Engineer: The target is bacterial large ribosomal subunit protein bL21: MYAIVESGGKQYKVQEGELFRVELLKSEEGSTLDISDVLAVVDGDNFKFGTPRVEGAKVVCSVLKHDKAKKILVFKYKPKKNYRRKQGHRQPYTLLKVEKIEA

The starting binder is a nanobody, numbered sequentially like the target: QVKLEESGGGSVQAGGSLRLSCAASGHIYRTKISGWFRQVPGKEREGVARIITDFGITWYADSVRDRFTISQDNAKNTVYLQMNSLKLEDTAIYYCTLVYRSYSGPSELKEVWGQGTQVTVSS

Backbone model:
């Protein structure tokens, strides 16, 4: 069984027990939160689709930590100077664990 | 205001084919789910096919599986229903539906429906 959920404008395909990273949330580390923006729940051949959300469905998550992703290099091209500039960037995220999909 | 315009309906002989189109216009930040429903007057509306935009995951009702194909052109905000091997029981009003967000922020998921297009299958 899996759910399609939305958090921070992005969609995620999640299963119970799965760890996944979402755009940074304000919830405290160690707390529990519910994702109610459930677009679909799929259990074998049994499909539930949102109209606009799957009614009564939620994904219960544990907030494990808030952190920053591994650094990536972002190139800035300056045509007038004709050279490239590298910048480091670390995307903030929240690590969640799927405790339960309630459908 | 987002509006859906269905086209491609009409009359066809059993065993024939039709292709329905549904074009969305208006302010859409992100489409989430597109789908087709149908209704025979006096009966409950039933789902026919759905697609999750970002994953391309499709679903079909058992009565149309292997005969109908949903597809999308996200650049045009358009969804299609190819209907092959049509049967008398496929006669219905076909409705397009769209689940979408208007804004990138904490906006509500919204659902909009087309006005419907008649499909009539005759022997």
């Amino acid at each position: 069984m899996y759910a399609i959920v939305e958090s921070g404008g992005k969609q995620y395909k999640v299963q119970e027990g799965e760890l996944f990273r979402v755009e940074l949330l304000k919830s405290e580390e160690g707390s529990t939160l519910d994702i109610s923006d459930v677009l679909a729940v799929v259990d074998g051949d049994n499909f539930k689709f949102g109209t606009p959300r799957v009614e009564g469905a939620k994904v219960v998550c544990s907030v494990l930590k808030h952190d920053k992703a591994k650094k990536i290099l972002v190139f800035k091209y300056k045509p007038k100077k004709n050279y490239r500039r590298k910048q480091g960037h670390r995307q903030p995220y929240t690590l969640l664990k799927v405790e339960k999909i309630e459908a | 205001q987002v509006k859906l315009e269905e086209s491609g309906g009409g009359s066809v002989q059993a065993g024939g084919s039709l292709r329905l189109s549904c074009a969305a216009s208006g302010h859409i930040y992100r489409t989430k789910i597109s789908g087709w429903f149908r209704q025979v007057p006096g009966k409950e509306r039933e789902g026919v096919a759905r697609i999750i935009t970002d994953f391309g995951i499709t679903w079909y009702a058992d009565s149309v599986r292997d005969r109908f194909t949903i597809s999308q052109d996200n650049a045009k905000n358009t969804v299609y229903l190819q209907m092959n091997s049509l049967k008398l029981e496929d006669t219905a009003i076909y409705y397009c539906t769209l689940v979408y967000r208007s804004y990138s922020g904490p906006s509500e998921l919204k659902e909009v429906w087309g006005q419907g297009t008649q499909v009539t299958v005759s022997s």

Analyst: All structures and binding changes here are computed predictions, not measurements.

Engineer: Take binder substitutions I33V in CDR1 and L109P in CDR3. I33 rests on target L39, F49 and G50, and L109 on target L39, P52 and R53. Which binds more strongly, variant or starting design?

Analyst: The starting design, by far, in the prediction. The variant has no reliable pose. Both substitutions trim hydrophobic side chains and proline constrains the backbone, but their effects cannot be separated.

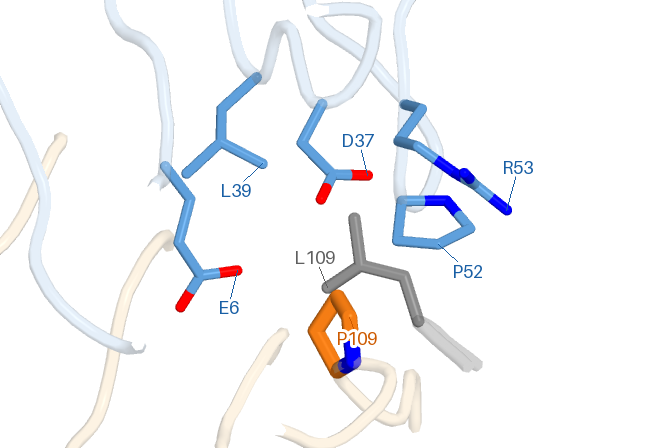
L109P near target L39, P52 and R53, with the old side chain gray, the new one orange and target residues blue. Throughout, dashed lines are the polar contacts of just the one model drawn; the text goes by what most predictions agree on, which may be fewer bonds.

Engineer: In CDR2, R50 lies against target F49, and F55 against target I4, Q11, Y12 and K13. What should R50Q with F55R do?

Analyst: It is expected to diminish binding sharply, and no dependable pose emerges. Arginine may be unwelcome beside the target's positive K13, though R50Q could also contribute.

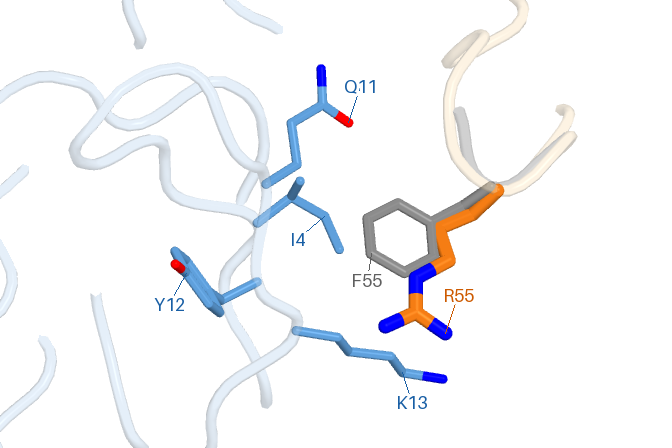
F55R near target I4, Q11, Y12 and K13, with the variant laid onto the earlier pose.

Engineer: At the same positions, R50L with F55Y: tighter, looser or the same?

Analyst: Much looser, as modelled. The binder's placement is again uncertain, so contacts cannot say which substitution matters.

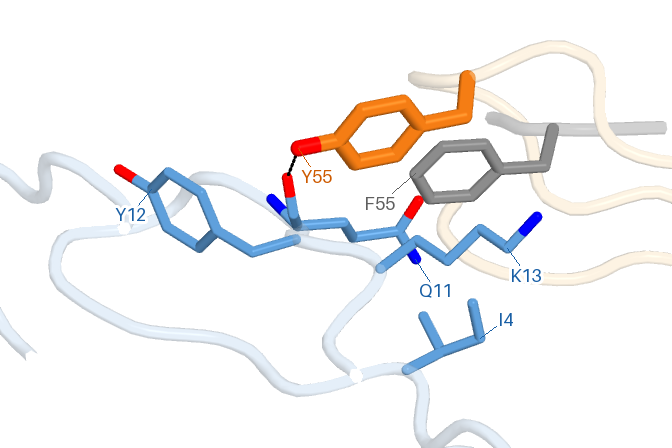
F55Y near target I4, Q11, Y12 and K13.

Engineer: How does F55Y alone change affinity?

Analyst: The prediction leaves it about unchanged, so the baseline stays. Tyrosine keeps phenylalanine's contacts and hydrogen-bonds to the target backbone at Q11 and K13, while binder I52 loses target I4. This points to R50L as the previous variant's problem, perhaps because arginine suits the aromatic face of target F49.

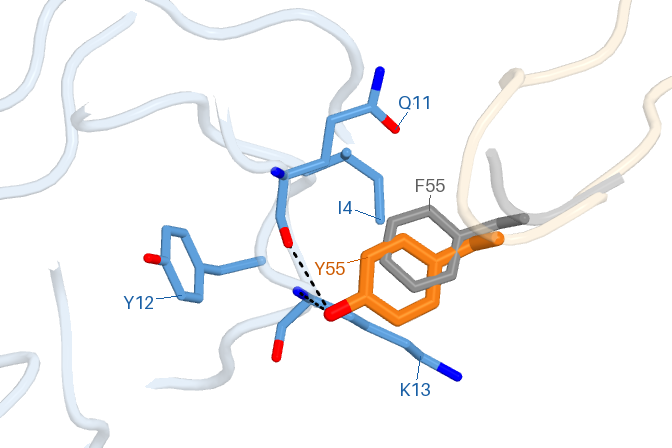
F55Y alongside target I4, Q11, Y12 and K13.

Engineer: Binder I52 touches target I4 and F49, and V99 in CDR3 touches target P52. Do I52Y and V99S disrupt or promote association?

Analyst: They are predicted to disrupt it. Y52 reaches target I4, Q11 and L39 but leaves F49, and S99 only grazes P52. Lost hydrophobic packing may outweigh the new hydrogen bonds that binder K32 and D54 make.

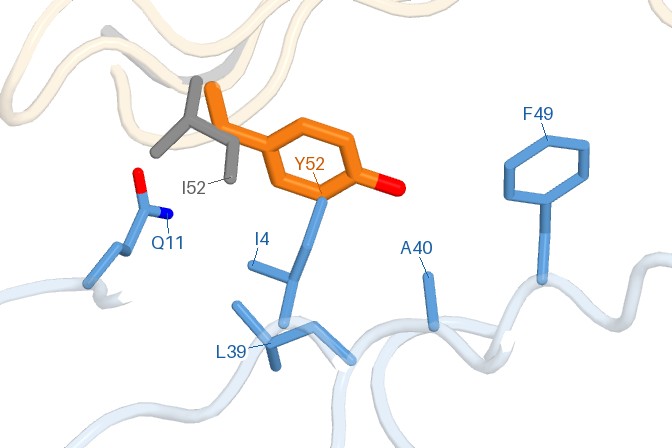
I52Y near target I4, Q11, L39 and F49, with the old binder laid onto the new pose.

Engineer: K110 in CDR3 only brushes target P52. How does K110Y rank against the baseline?

Analyst: The variant appears stronger in the model and becomes the baseline. Tyrosine makes equally little contact with P52, so the contacts do not explain the gain.

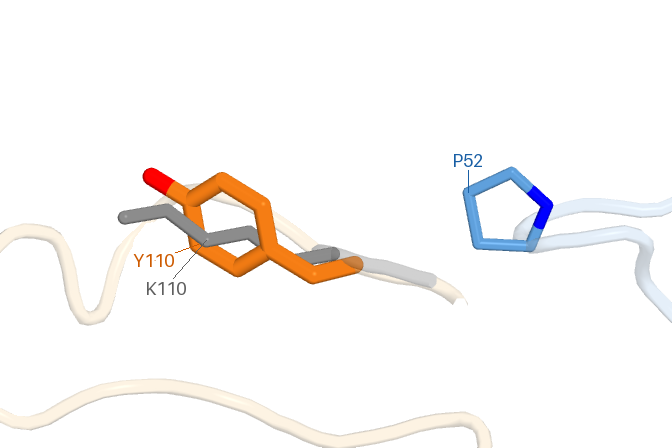
K110Y near target P52.

Engineer: What is expected from F55Y with I57L in CDR2? F55 lies on the target patch around I4 and K13, and I57 touches target Y2.

Analyst: The pair is expected to enhance binding, and both carry forward. L57 packs against target F47 and F49. Y55 keeps target I4 and K13, and its backbone hydrogen-bonds to Q11. Since F55Y alone was neutral earlier, leucine's fit against the two rings plausibly helps, by itself or together with the tyrosine.

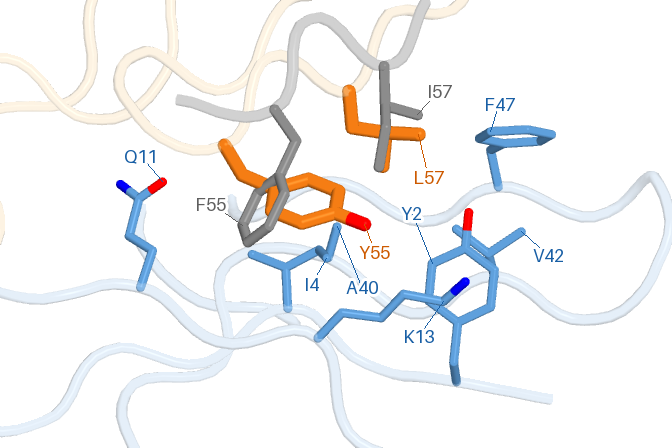
F55Y and I57L near target Y2, I4, Q11, K13 and F47.

Engineer: Binder I33 now touches target L39 and G50, while D54 in CDR2 packs against and hydrogen-bonds to target Q11. Your verdict on I33L with D54E?

Analyst: Predicted looser. L33 trades target L39 for F49, E54 keeps the packing without the hydrogen bond, and binder I52 loses target L39 and F49. Either substitution could be unsettling this hydrophobic cluster.

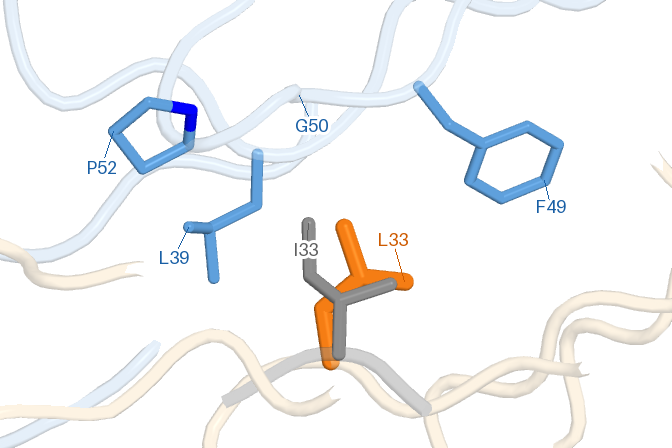
I33L near target L39, F49, G50 and P52.

Engineer: How do I33F and V99F change affinity? The old residues sit on target L39 and G50, and on target P52, respectively.

Analyst: They probably lower it greatly, with no trustworthy pose predicted. Two rings may be too bulky where compact, branched side chains sat.

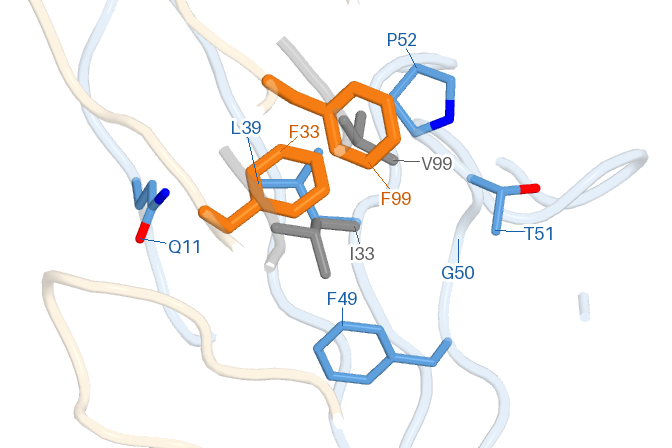
I33F and V99F near target L39, F49, G50 and P52.

Engineer: K32 in CDR1 touches target L39 and forms a salt bridge with E6. Binder L109 touches target P52 and R53. What do K32R and L109M do to association?

Analyst: They are predicted to promote it, and both join the baseline. R32 keeps the salt bridge but leaves L39, which M109 now reaches along with P52 and R53. Binder I52 also regains target I4. Flexible methionine may fill this surface better, though neither substitution can take sole credit.

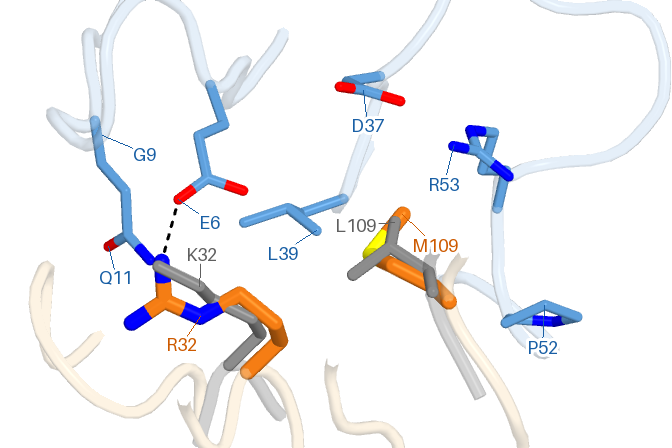
K32R and L109M near target E6, L39, P52 and R53.

Engineer: Binder Y55 packs against target I4, Q11 and K13, with a backbone hydrogen bond to Q11. Which is stronger, Y55R or the baseline?

Analyst: The baseline, by a wide predicted margin. R55 retains only the packing on Q11. This site seems to favor a ring covering I4 and the hydrocarbon stem of K13 over another positive charge.

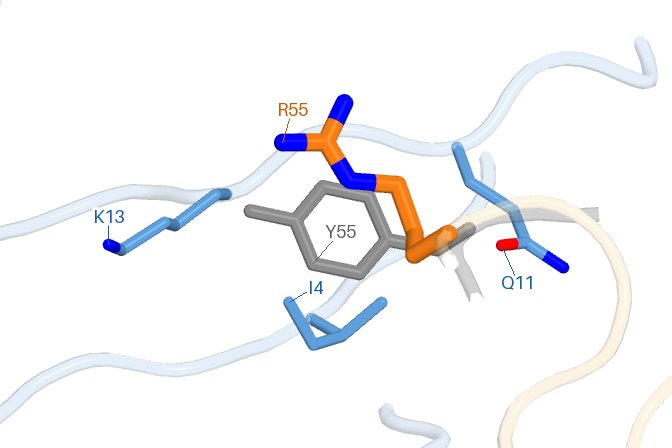
Y55R near target I4, Q11 and K13.

Engineer: R101 in CDR3 forms salt bridges with target E6 and D37, although target R53, also positive, is close. What is the expected effect of R101F?

Analyst: Binding is expected to fall steeply. Phenylalanine touches E6 but cannot pair with either acid. Those salt bridges apparently matter more than any repulsion from R53.

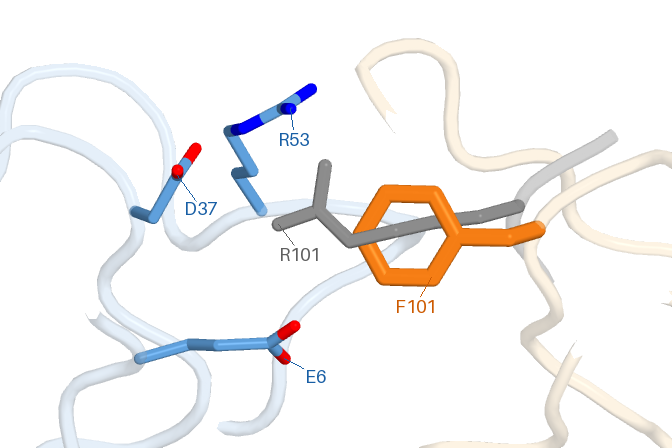
R101F near target E6, D37 and R53.

Engineer: Binder I33 still rests on target L39 and G50. Is I33M tighter, looser or the same?

Analyst: Looser, by prediction. Like leucine, methionine keeps G50 and exchanges L39 for F49, and binder Y55 loses its packing on target Q11. With only one substitution here, isoleucine's shape looks important.

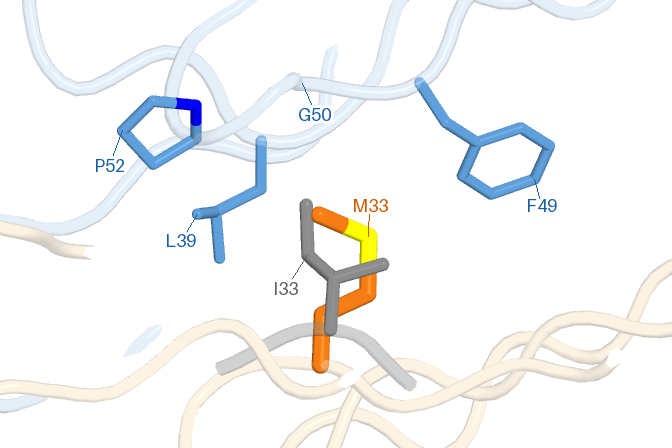
I33M near target L39, F49, G50 and P52.

Engineer: Binder R32 pairs with target E6, and V99 meets target P52. How do R32Y and V99L change affinity?

Analyst: The model suggests they lower it greatly. Y32 touches E6 and L39 without a salt bridge, and L99 still meets P52. Binder Y55 loses target Q11, and I52 loses target L39. Added bulk may be shifting the loops, but either substitution could be responsible.

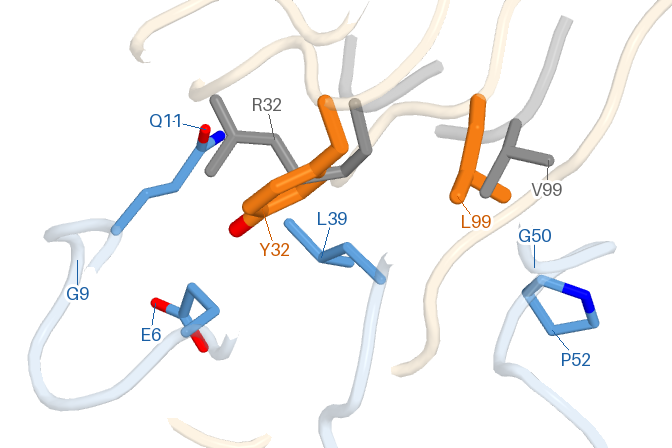
R32Y and V99L near target E6, Q11, L39 and P52.

Engineer: Does I33V with T58K affect association? I33 touches target L39 and G50, and T58 in CDR2 just skims target F47.

Analyst: Association is predicted to weaken. V33 holds L39 but swaps G50 for F49, while K58 stays at the fringe. A poorer fit at 33 would agree with I33M, though the added charge may matter too.

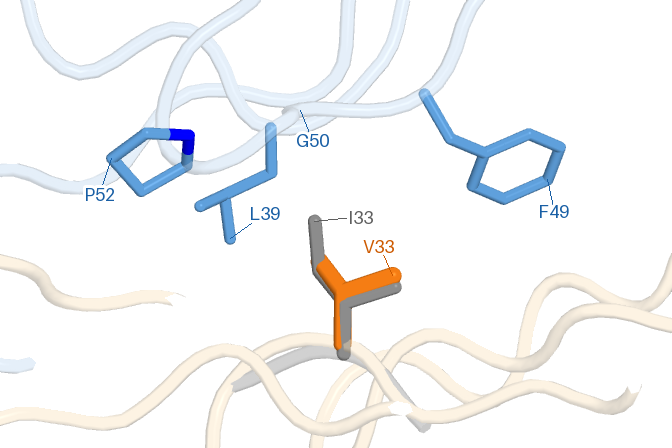
I33V near target L39, F49, G50 and P52.

Engineer: R32L replaces the binder arginine paired with target E6. How does it rank?

Analyst: The two look equivalent in the prediction, so the baseline keeps R32. Leucine gives up the salt bridge and packs on target L39, which may compensate. That makes lost charge alone an unlikely explanation for the R32Y and V99L result.

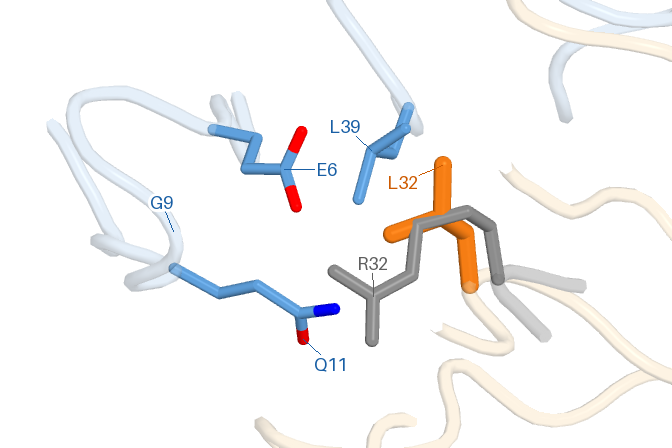
R32L near target E6, G9, Q11 and L39.

Engineer: Which design is best overall?

Analyst: The one carrying K32R, F55Y, I57L, L109M and K110Y, predicted to bind far better than the start, in a confident pose: QVKLEESGGGSVQAGGSLRLSCAASGHIYRTRISGWFRQVPGKEREGVARIITDYGLTWYADSVRDRFTISQDNAKNTVYLQMNSLKLEDTAIYYCTLVYRSYSGPSEMYEVWGQGTQVTVSS

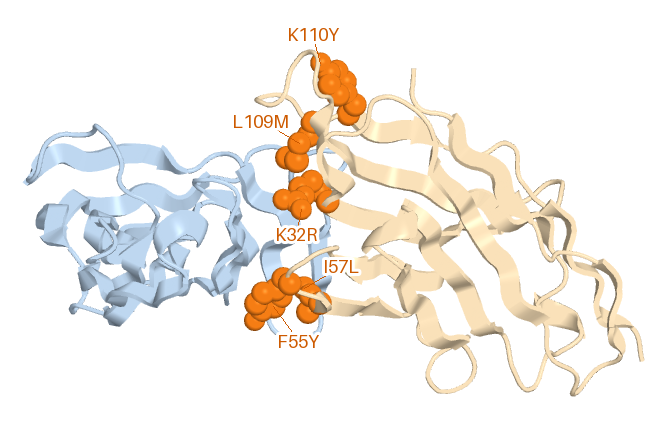
The final complex, target pale blue and binder pale orange, with side chains that differ from the start as orange spheres.

Engineer: What does this target want from a binder?

Analyst: The predictions favor close hydrophobic coverage of its strands. Binder I33 and I52 cover target L39, while L57, W59 and R50 meet target F49, the first two also reaching F47. Binder V99 and M109 lie against the target's loop residue P52.

They also favor phenylalanine or tyrosine at binder position 55, over target I4 and K13, and arginine at 101, pairing with target E6 and D37. Position 32 accepts arginine or leucine, and tyrosine at 110 helps for reasons the contacts leave open.

They disfavor arginine at 55, losing the charge at 101 and replacing isoleucine at 33. Changes to R50 and V99 also look risky, though that evidence comes only from paired substitutions.